The target is an AXH domain-containing protein from Bilateria.

Target sequence: MPHYPPHFLNGSIIAVANGTLKKVEDLTTEDFIESANLSHDLKINVSEVVQMVPITERDTVQLSFTVGPQKIQVTVESTLEHPFFVFNRGWSSYNPTQTLIRYKLKCCQLNIGDLCISLT

Starting minibinder: MNVEGKNYKDFSKEEKEKYIEEMVENFFGDMPELVELYMEIRREFPGDKYDPILQMLIVQALYSGMTEEEMKKMLREFRRRLRERR

Co-folded model of the target and the binder:
């Protein structure tokens, strides 16, 4: 359970790898890739969504991903509004309506087969 | 702060420092230990290279609902990895 309320990051400005200052909601797949290229210590983590099971009693969703070349399955429980960044689609969540309400972030529907990316 | 679309690399040193101070206050204003940790890392490692990385990591952390303690651990781990590469 998060103890830290989500900040409203929509409209916040960050610097991306080439120095451009852009809104968080306008981040692209290229921005993640270029940031990873700034340092040999950084990698893009790719997790493919393979299952989504809503847990109605808790207003959450159980998300299963495959990670890495061995396709190790990882399952986590997430809020419905949790934004993931999807390769070549942008910010996405299980319930975009709730993401818009909670984060003020317009996003896509998360789908089976989506490649969620992050810097690690 | 109305800097959208501008390029951070065109800023003077004073403009970069002002932008960073405003950005960390915006993201961590109620978490002064995170502000200090971010600024410590920035003093130790070149901001032109690492500011975009740190800011992306912070965005990921905040959207993931990380607690203050989890974000501190994340930033300390990133700093440790950078120190080991030097």
């Amino acid at each position: 359970m998060p103890h830290y309320p989500p900040h409203f990051l929509n409209g916040s400005i960050i610097a991306v790898a080439n120095g451009t200052l852009k809104k968080v909601e306008d981040l692209t797949t290229e921005d993640f890739i270029e940031s990873a290229n700034l340092s040999h210590d950084l990698k893009i983590n790719v997790s493919e969504v393979v299952q989504m099971v809503p847990i109605t009693e808790r207003d959450t969703v159980q998300l299963s991903f495959t990670v890495g070349p061995q396709k190790i399955q990882v399952t986590v429980e997430s809020t419905l509004e949790h934004p993931f960044f999807v390769f070549n689609r942008g910010w996405s969540s299980y319930n975009p309506t709730q993401t818009l309400i909670r984060y003020k972030l317009k996003c896509c529907q998360l789908n089976i087969g989506d490649l969620c990316i992050s810097l690690t | 702060m109305n800097v959208e679309g501008k390029n951070y690399k065109d800023f003077s040193k004073e403009e970069k420092e002002k932008y960073i101070e405003e950005m960390v206050e915006n993201f961590f204003g109620d978490m002064p230990e995170l502000v200090e940790l971010y600024m410590e890392i920035r003093r130790e490692f070149p901001g032109d290279k690492y500011d975009p990385i740190l800011q992306m990591l912070i965005v990921q952390a905040l959207y993931s609902g990380m607690t203050e303690e989890e974000m501190k651990k994340m930033l300390r781990e990133f700093r440790r990895r950078l120190r080991e590469r030097r």

All structures and binding effects described here are computed predictions, not measurements.

## Trial 1: K9F and G47D

Both swaps fall in binder loops: K9 rests against target N18 and G19, while G47 has no steady contact. Relative to the starting design, the pair is likely beneficial for binding. F9 touches the same residues, perhaps covering them better with its ring, and D47 makes no lasting contact. Neither can be credited alone, and both enter the template, the best design so far.

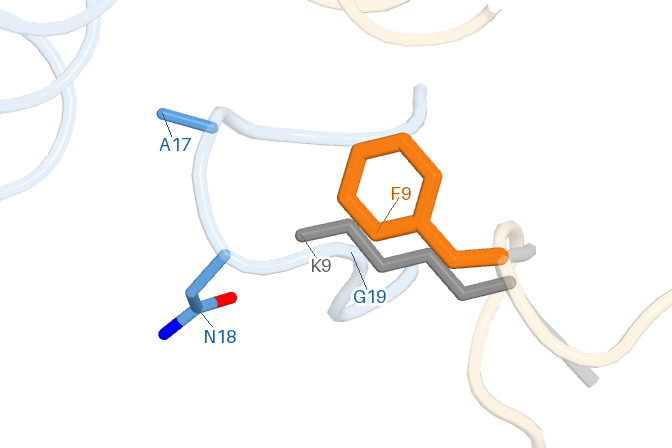
K9F beside target A17, N18 and G19, with the old side chain gray, the new one orange and the target blue. The close-ups each come from a single predicted structure, whose polar contacts are dashed; the description keeps to bonds found in a majority of the models.

## Trial 2: N26F

In the binder's first helix, N26 hydrogen bonds to target S12. Under N26F, predicted affinity moves downward. F26 only grazes S12, and binder F27, L62 and Y63 lose contact with target L9. A ring that cannot replace the hydrogen bond probably unsettles this edge, so N26 stays.

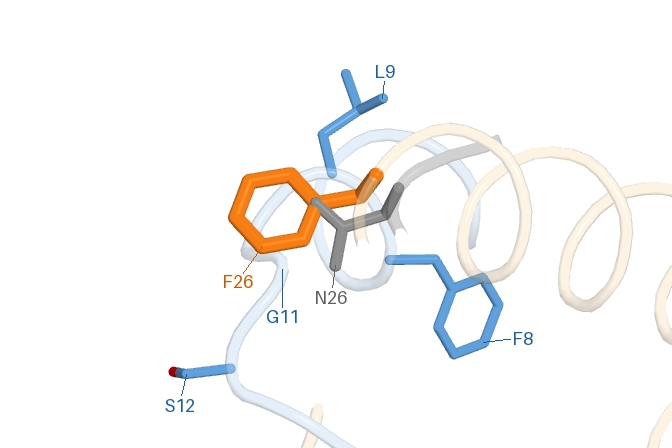
N26F near target L9, G11 and S12.

## Trial 3: Y8W and Y19F

Binder loop residue Y8 lies on target A15 and G19, with a backbone hydrogen bond to G19. Y19, in the first helix, touches target L21 and hydrogen bonds to the backbone of I13 and A15. The double change is predicted to help binding. W8 keeps the same contacts, while F19 gives up its predecessor's and meets target I13. Greater nonpolar coverage may outweigh the lost bonds, though the swaps' shares are unknown. Both join the template.

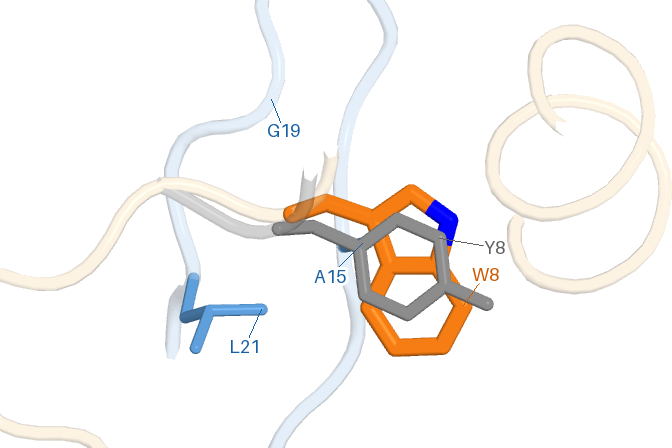
Y8W with target A15, G19 and L21.

## Trial 4: L57F

L57, in the binder's third helix, sits against target L42 and L119. L57F weakens modelled binding. F57 keeps both partners and adds target T120, but binder F78 loses target L42. The ring may crowd its neighbors, and the template keeps leucine.

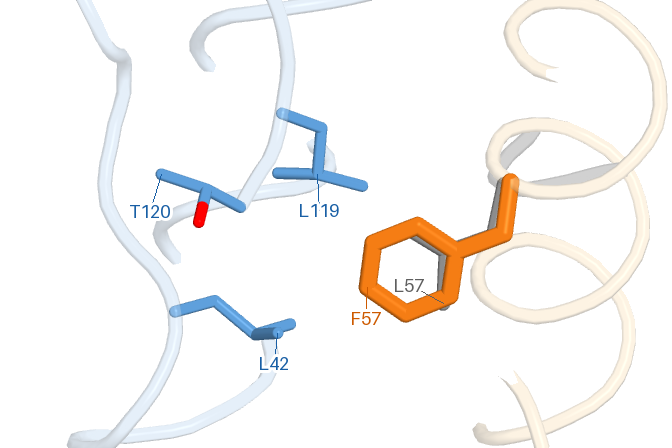
L57F among target L42, L119 and T120.

## Trial 5: V59F

On the same helix, V59 contacts target I14 and V24. Following V59F, predicted binding is greatly reduced. F59 also reaches target S12, but binder F27 loses target I14, and binder K49 and I53 leave target L38. The space seems too small for a ring, so valine remains.

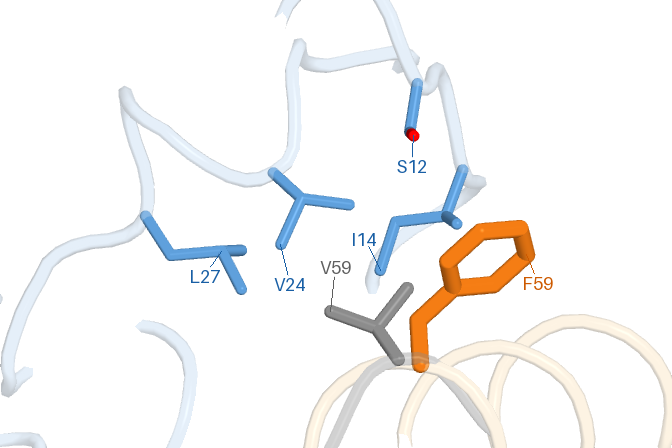
V59F with target S12, I14, V24 and L27.

## Trial 6: W8Q and Q55W

Binder W8 covers target A15 and G19, while Q55, in the third helix, touches target I14 and hydrogen bonds to the A15 backbone. In this variant, predicted recognition is far poorer than in the template. The model cannot place the binder reliably, leaving no new contacts to interpret. Either losing the loop's ring or replacing a bonded glutamine with a bulky residue could be responsible. Neither swap is kept.

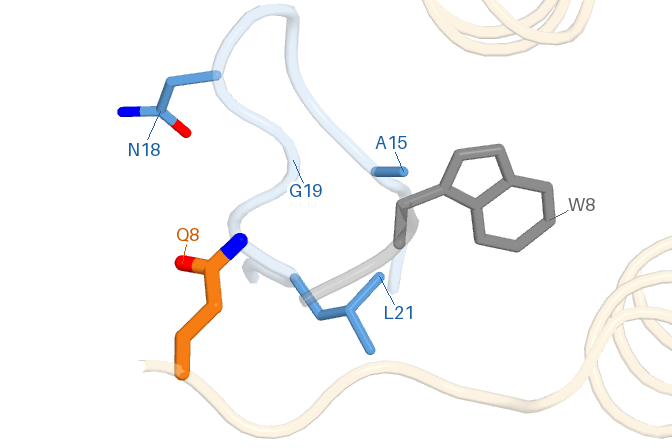
W8Q laid onto the earlier design's pose, near target A15, G19 and L21.

## Trial 7: F27D and G65A

F27, in the binder's first helix, leans on target S12 and I14, and loop residue G65 just brushes target H3. Relative to the template, the pair is likely highly detrimental to binding. D27 hydrogen bonds to S12 but leaves I14, A65 meets target P2, and binder Y63 loses target V24. A charge beside nonpolar surface is a plausible cost, although G65A may contribute. Both are dropped.

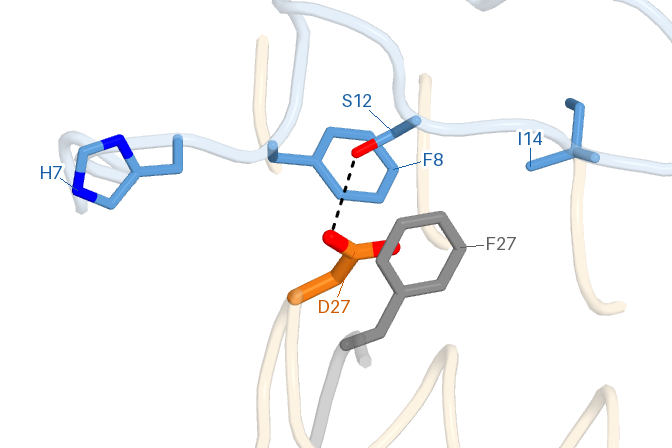
F27D beside target F8, S12 and I14.

## Trial 8: L57E

Binder L57 spans target L42 and L119. Under L57E, computed affinity moves sharply downward. E57 retains only L42. A carboxylate probably pays heavily for shedding water beside these leucines, and the template is unchanged.

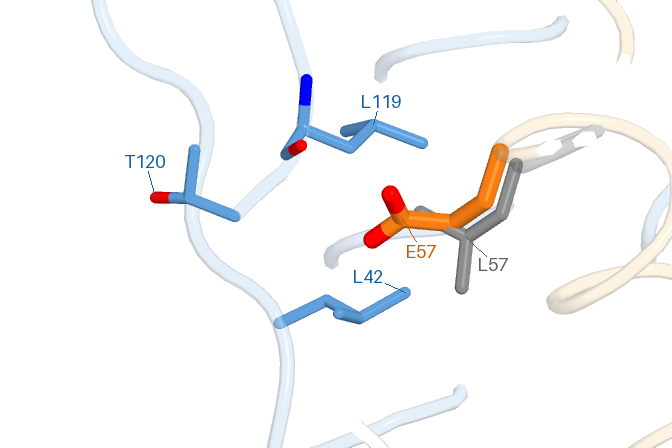
L57E with target L42, L119 and T120.

## Trial 9: L57V

This swap shortens binder L57, which lies against target L42 and L119. The L57V change is predicted to hurt binding badly. V57 misses L119, and binder Q60 loses its hydrogen bond to that residue's backbone. Being nonpolar is apparently not enough without leucine's reach, so L57 stays.

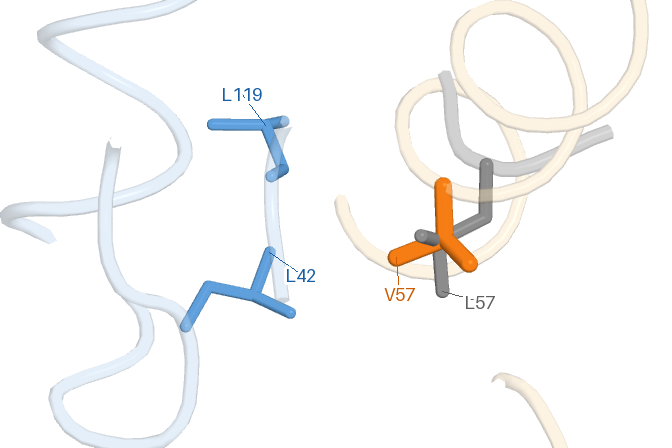
L57V facing target L42 and L119.

## Trial 10: V3Y

In the binder's opening loop, V3 touches target I13 and L21. V3Y has essentially no effect on predicted binding. Y3 contacts only L21, suggesting a tolerant position where extra bulk earns nothing. The template retains valine.

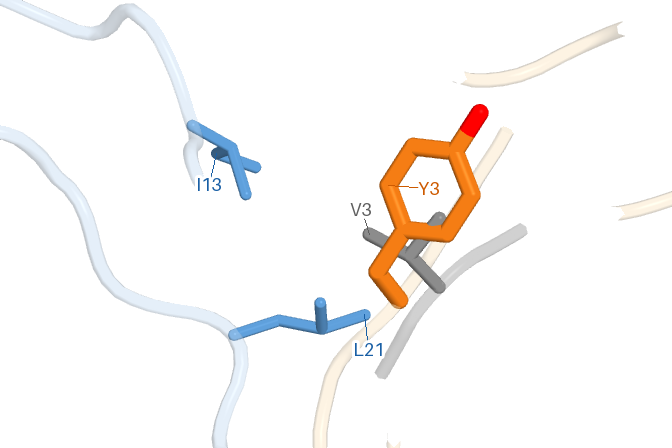
V3Y near target I13 and L21.

## Trial 11: P52K and R81E

P52, in the binder's third helix, lies on target A15 and V16. R81, in the fourth, touches target D41 and hydrogen bonds to the backbone of D41 and T120. Following these swaps, modelled binding is strongly reduced. K52 adds target L38 and A17, bonding to the latter's backbone, but E81 loses both hydrogen bonds and scarcely reaches D41. Repulsion between the two acids may be involved, though neither swap is tested alone. Both are discarded.

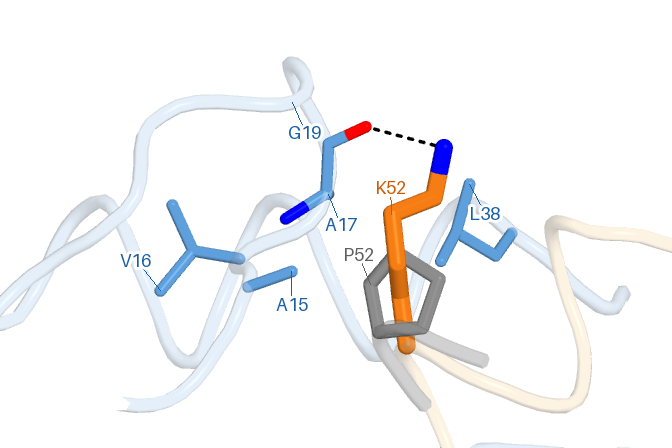
P52K among target A15, V16, A17 and L38.

## Trial 12: F11M and L57Q

Binder loop residue F11 rests on target L21, and binder L57 on target L42 and L119. In the double variant, recognition is expected to be much poorer than in the template. M11 preserves its contact, whereas Q57 loses L119, as glutamate and valine do. That pattern points toward position 57 without clearing F11M. Neither is adopted.

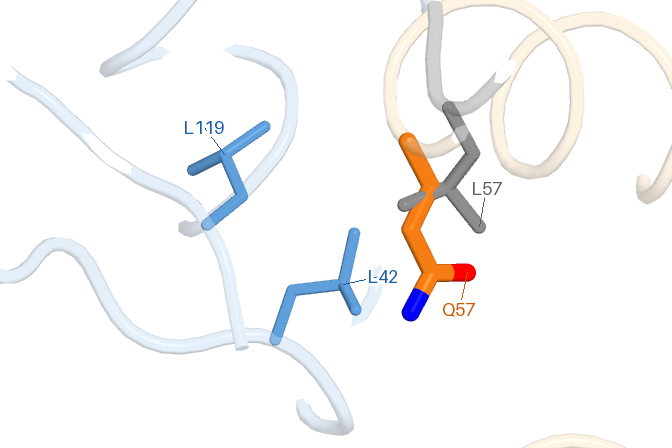
L57Q with target L42 and L119.

## Trial 13: Y63N

Y63, in the binder's third helix, nestles among target V24, P83, W91, Y103 and L105. Relative to the template, Y63N is likely very detrimental to binding. N63 keeps only W91 and forms a backbone hydrogen bond to target H82. A small amide presumably leaves this largely nonpolar pocket underfilled, so tyrosine stays.

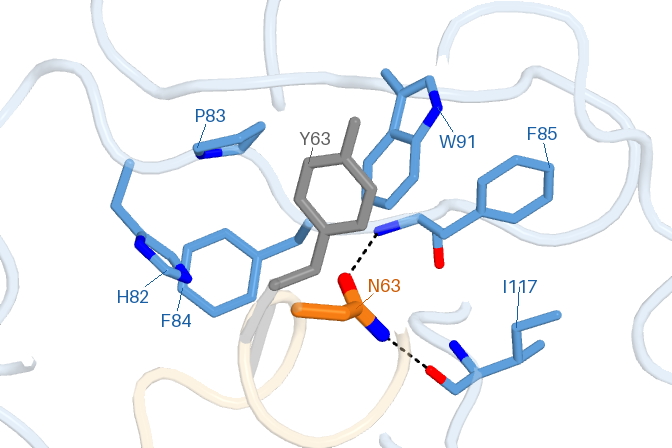
Y63N near target H82, P83 and W91, with the old binder laid onto the new pose.

## Trial 14: N7D and F78H

Binder loop residue N7 touches target G19 and hydrogen bonds to the N18 backbone, while F78, in the fourth helix, contacts target L42. Under the two swaps, predicted affinity falls steeply. D7 loses the bond, and both new residues only skim the target. Aspartate lacks asparagine's side-chain donor, and histidine is a more polar partner for leucine, so either could matter. Neither is retained.

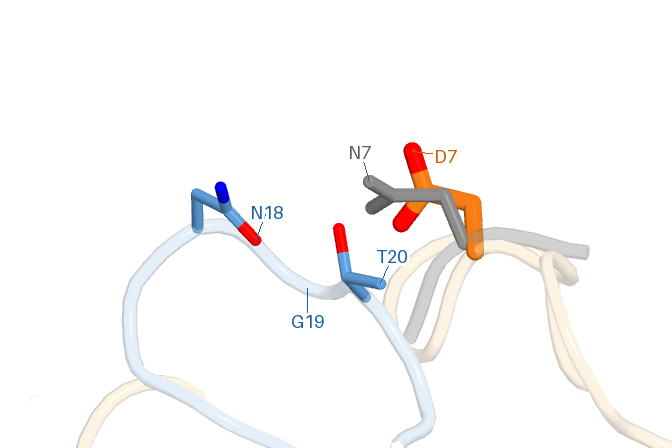
N7D beside target N18, G19 and T20.

## Trial 15: F27I

Binder F27 lies against target S12 and I14. The F27I change is predicted to help binding. I27 keeps S12 and trades I14 for target L9, while binder F19 picks up target I14 and L21. Those F19 contacts also appear in weaker variants, so they cannot explain the gain by themselves. A compact nonpolar side chain may simply fit this edge better. I27 enters the template.

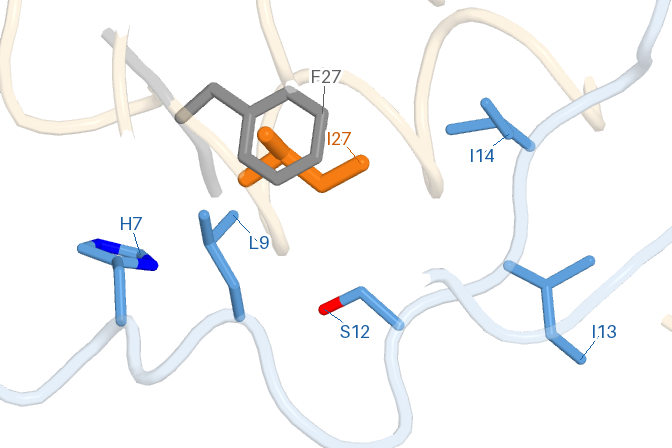
F27I with target L9, S12 and I14.

## Trial 16: V59R

Binder V59 sits against target I14 and V24. V59R greatly weakens computed binding. R59 hydrogen bonds to target S12 and the I13 backbone but leaves V24, and binder F19 and I27 lose target I14 and S12, respectively. Like phenylalanine, arginine seems too large here, whatever bonds it adds. Valine remains.

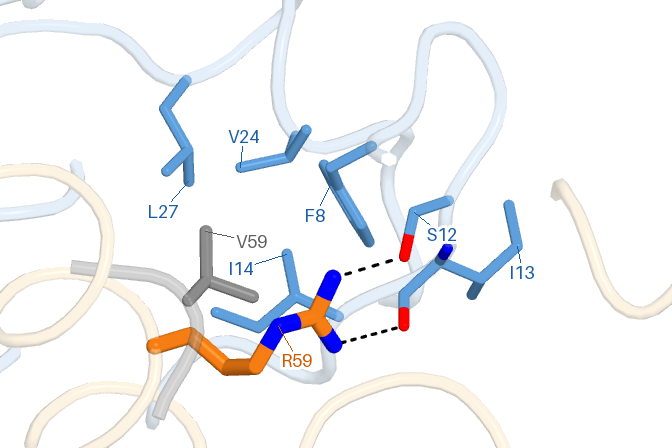
V59R among target S12, I13, I14 and V24.

## Trial 17: M56Y and F78I

M56, in the binder's third helix, contacts target L27, D31, F32 and L119, and binder F78 touches target L42. Following this pair, predicted binding is much reduced. Y56 loses D31, and I78 hardly reaches L42. A rigid ring may fit less well than flexible methionine, and weak contact with L42 echoes the F78H variant, but neither effect is isolated. The template stands.

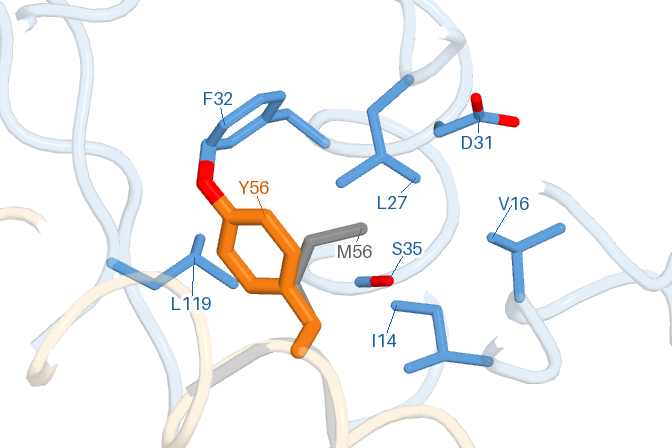
M56Y with target L27, D31, F32 and L119.

## What the target favors

The best design comes from trial 15. It carries Y8W, K9F, Y19F, F27I and G47D, and is predicted to bind far better than the start, with a confidently modelled interface.

Final minibinder: MNVEGKNWFDFSKEEKEKFIEEMVENIFGDMPELVELYMEIRREFPDDKYDPILQMLIVQALYSGMTEEEMKKMLREFRRRLRERR

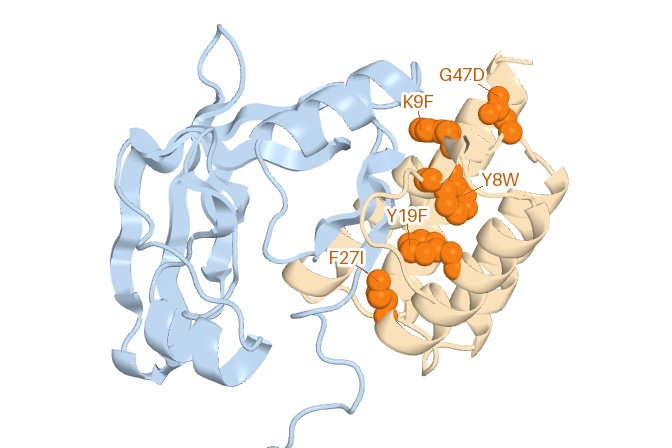
The final complex, with the target pale blue, the binder pale orange and side chains that differ from the start as orange spheres.

The predictions favor a closely fitted third helix on the binder: leucine at 57 to span target L42 and L119, a small nonpolar residue at 59 against target I14 and V24, and tyrosine at 63 in the pocket around target W91. Binder P52, Q55, M56, F78 and R81 also look worth preserving, though they are changed only in pairs.

Around this core, the models prefer aromatic residues at binder positions 8, 9 and 19 along the target's I13 to L21 stretch, again on evidence from paired swaps. They also favor isoleucine at binder 27 and hydrogen-bonding asparagine at 26, and possibly at 7. They disfavor bulk at 59, a shorter, polar or aromatic residue at 57, and probably an acid facing target D41. In these predictions, a new hydrogen bond does not make up for disrupted nonpolar packing.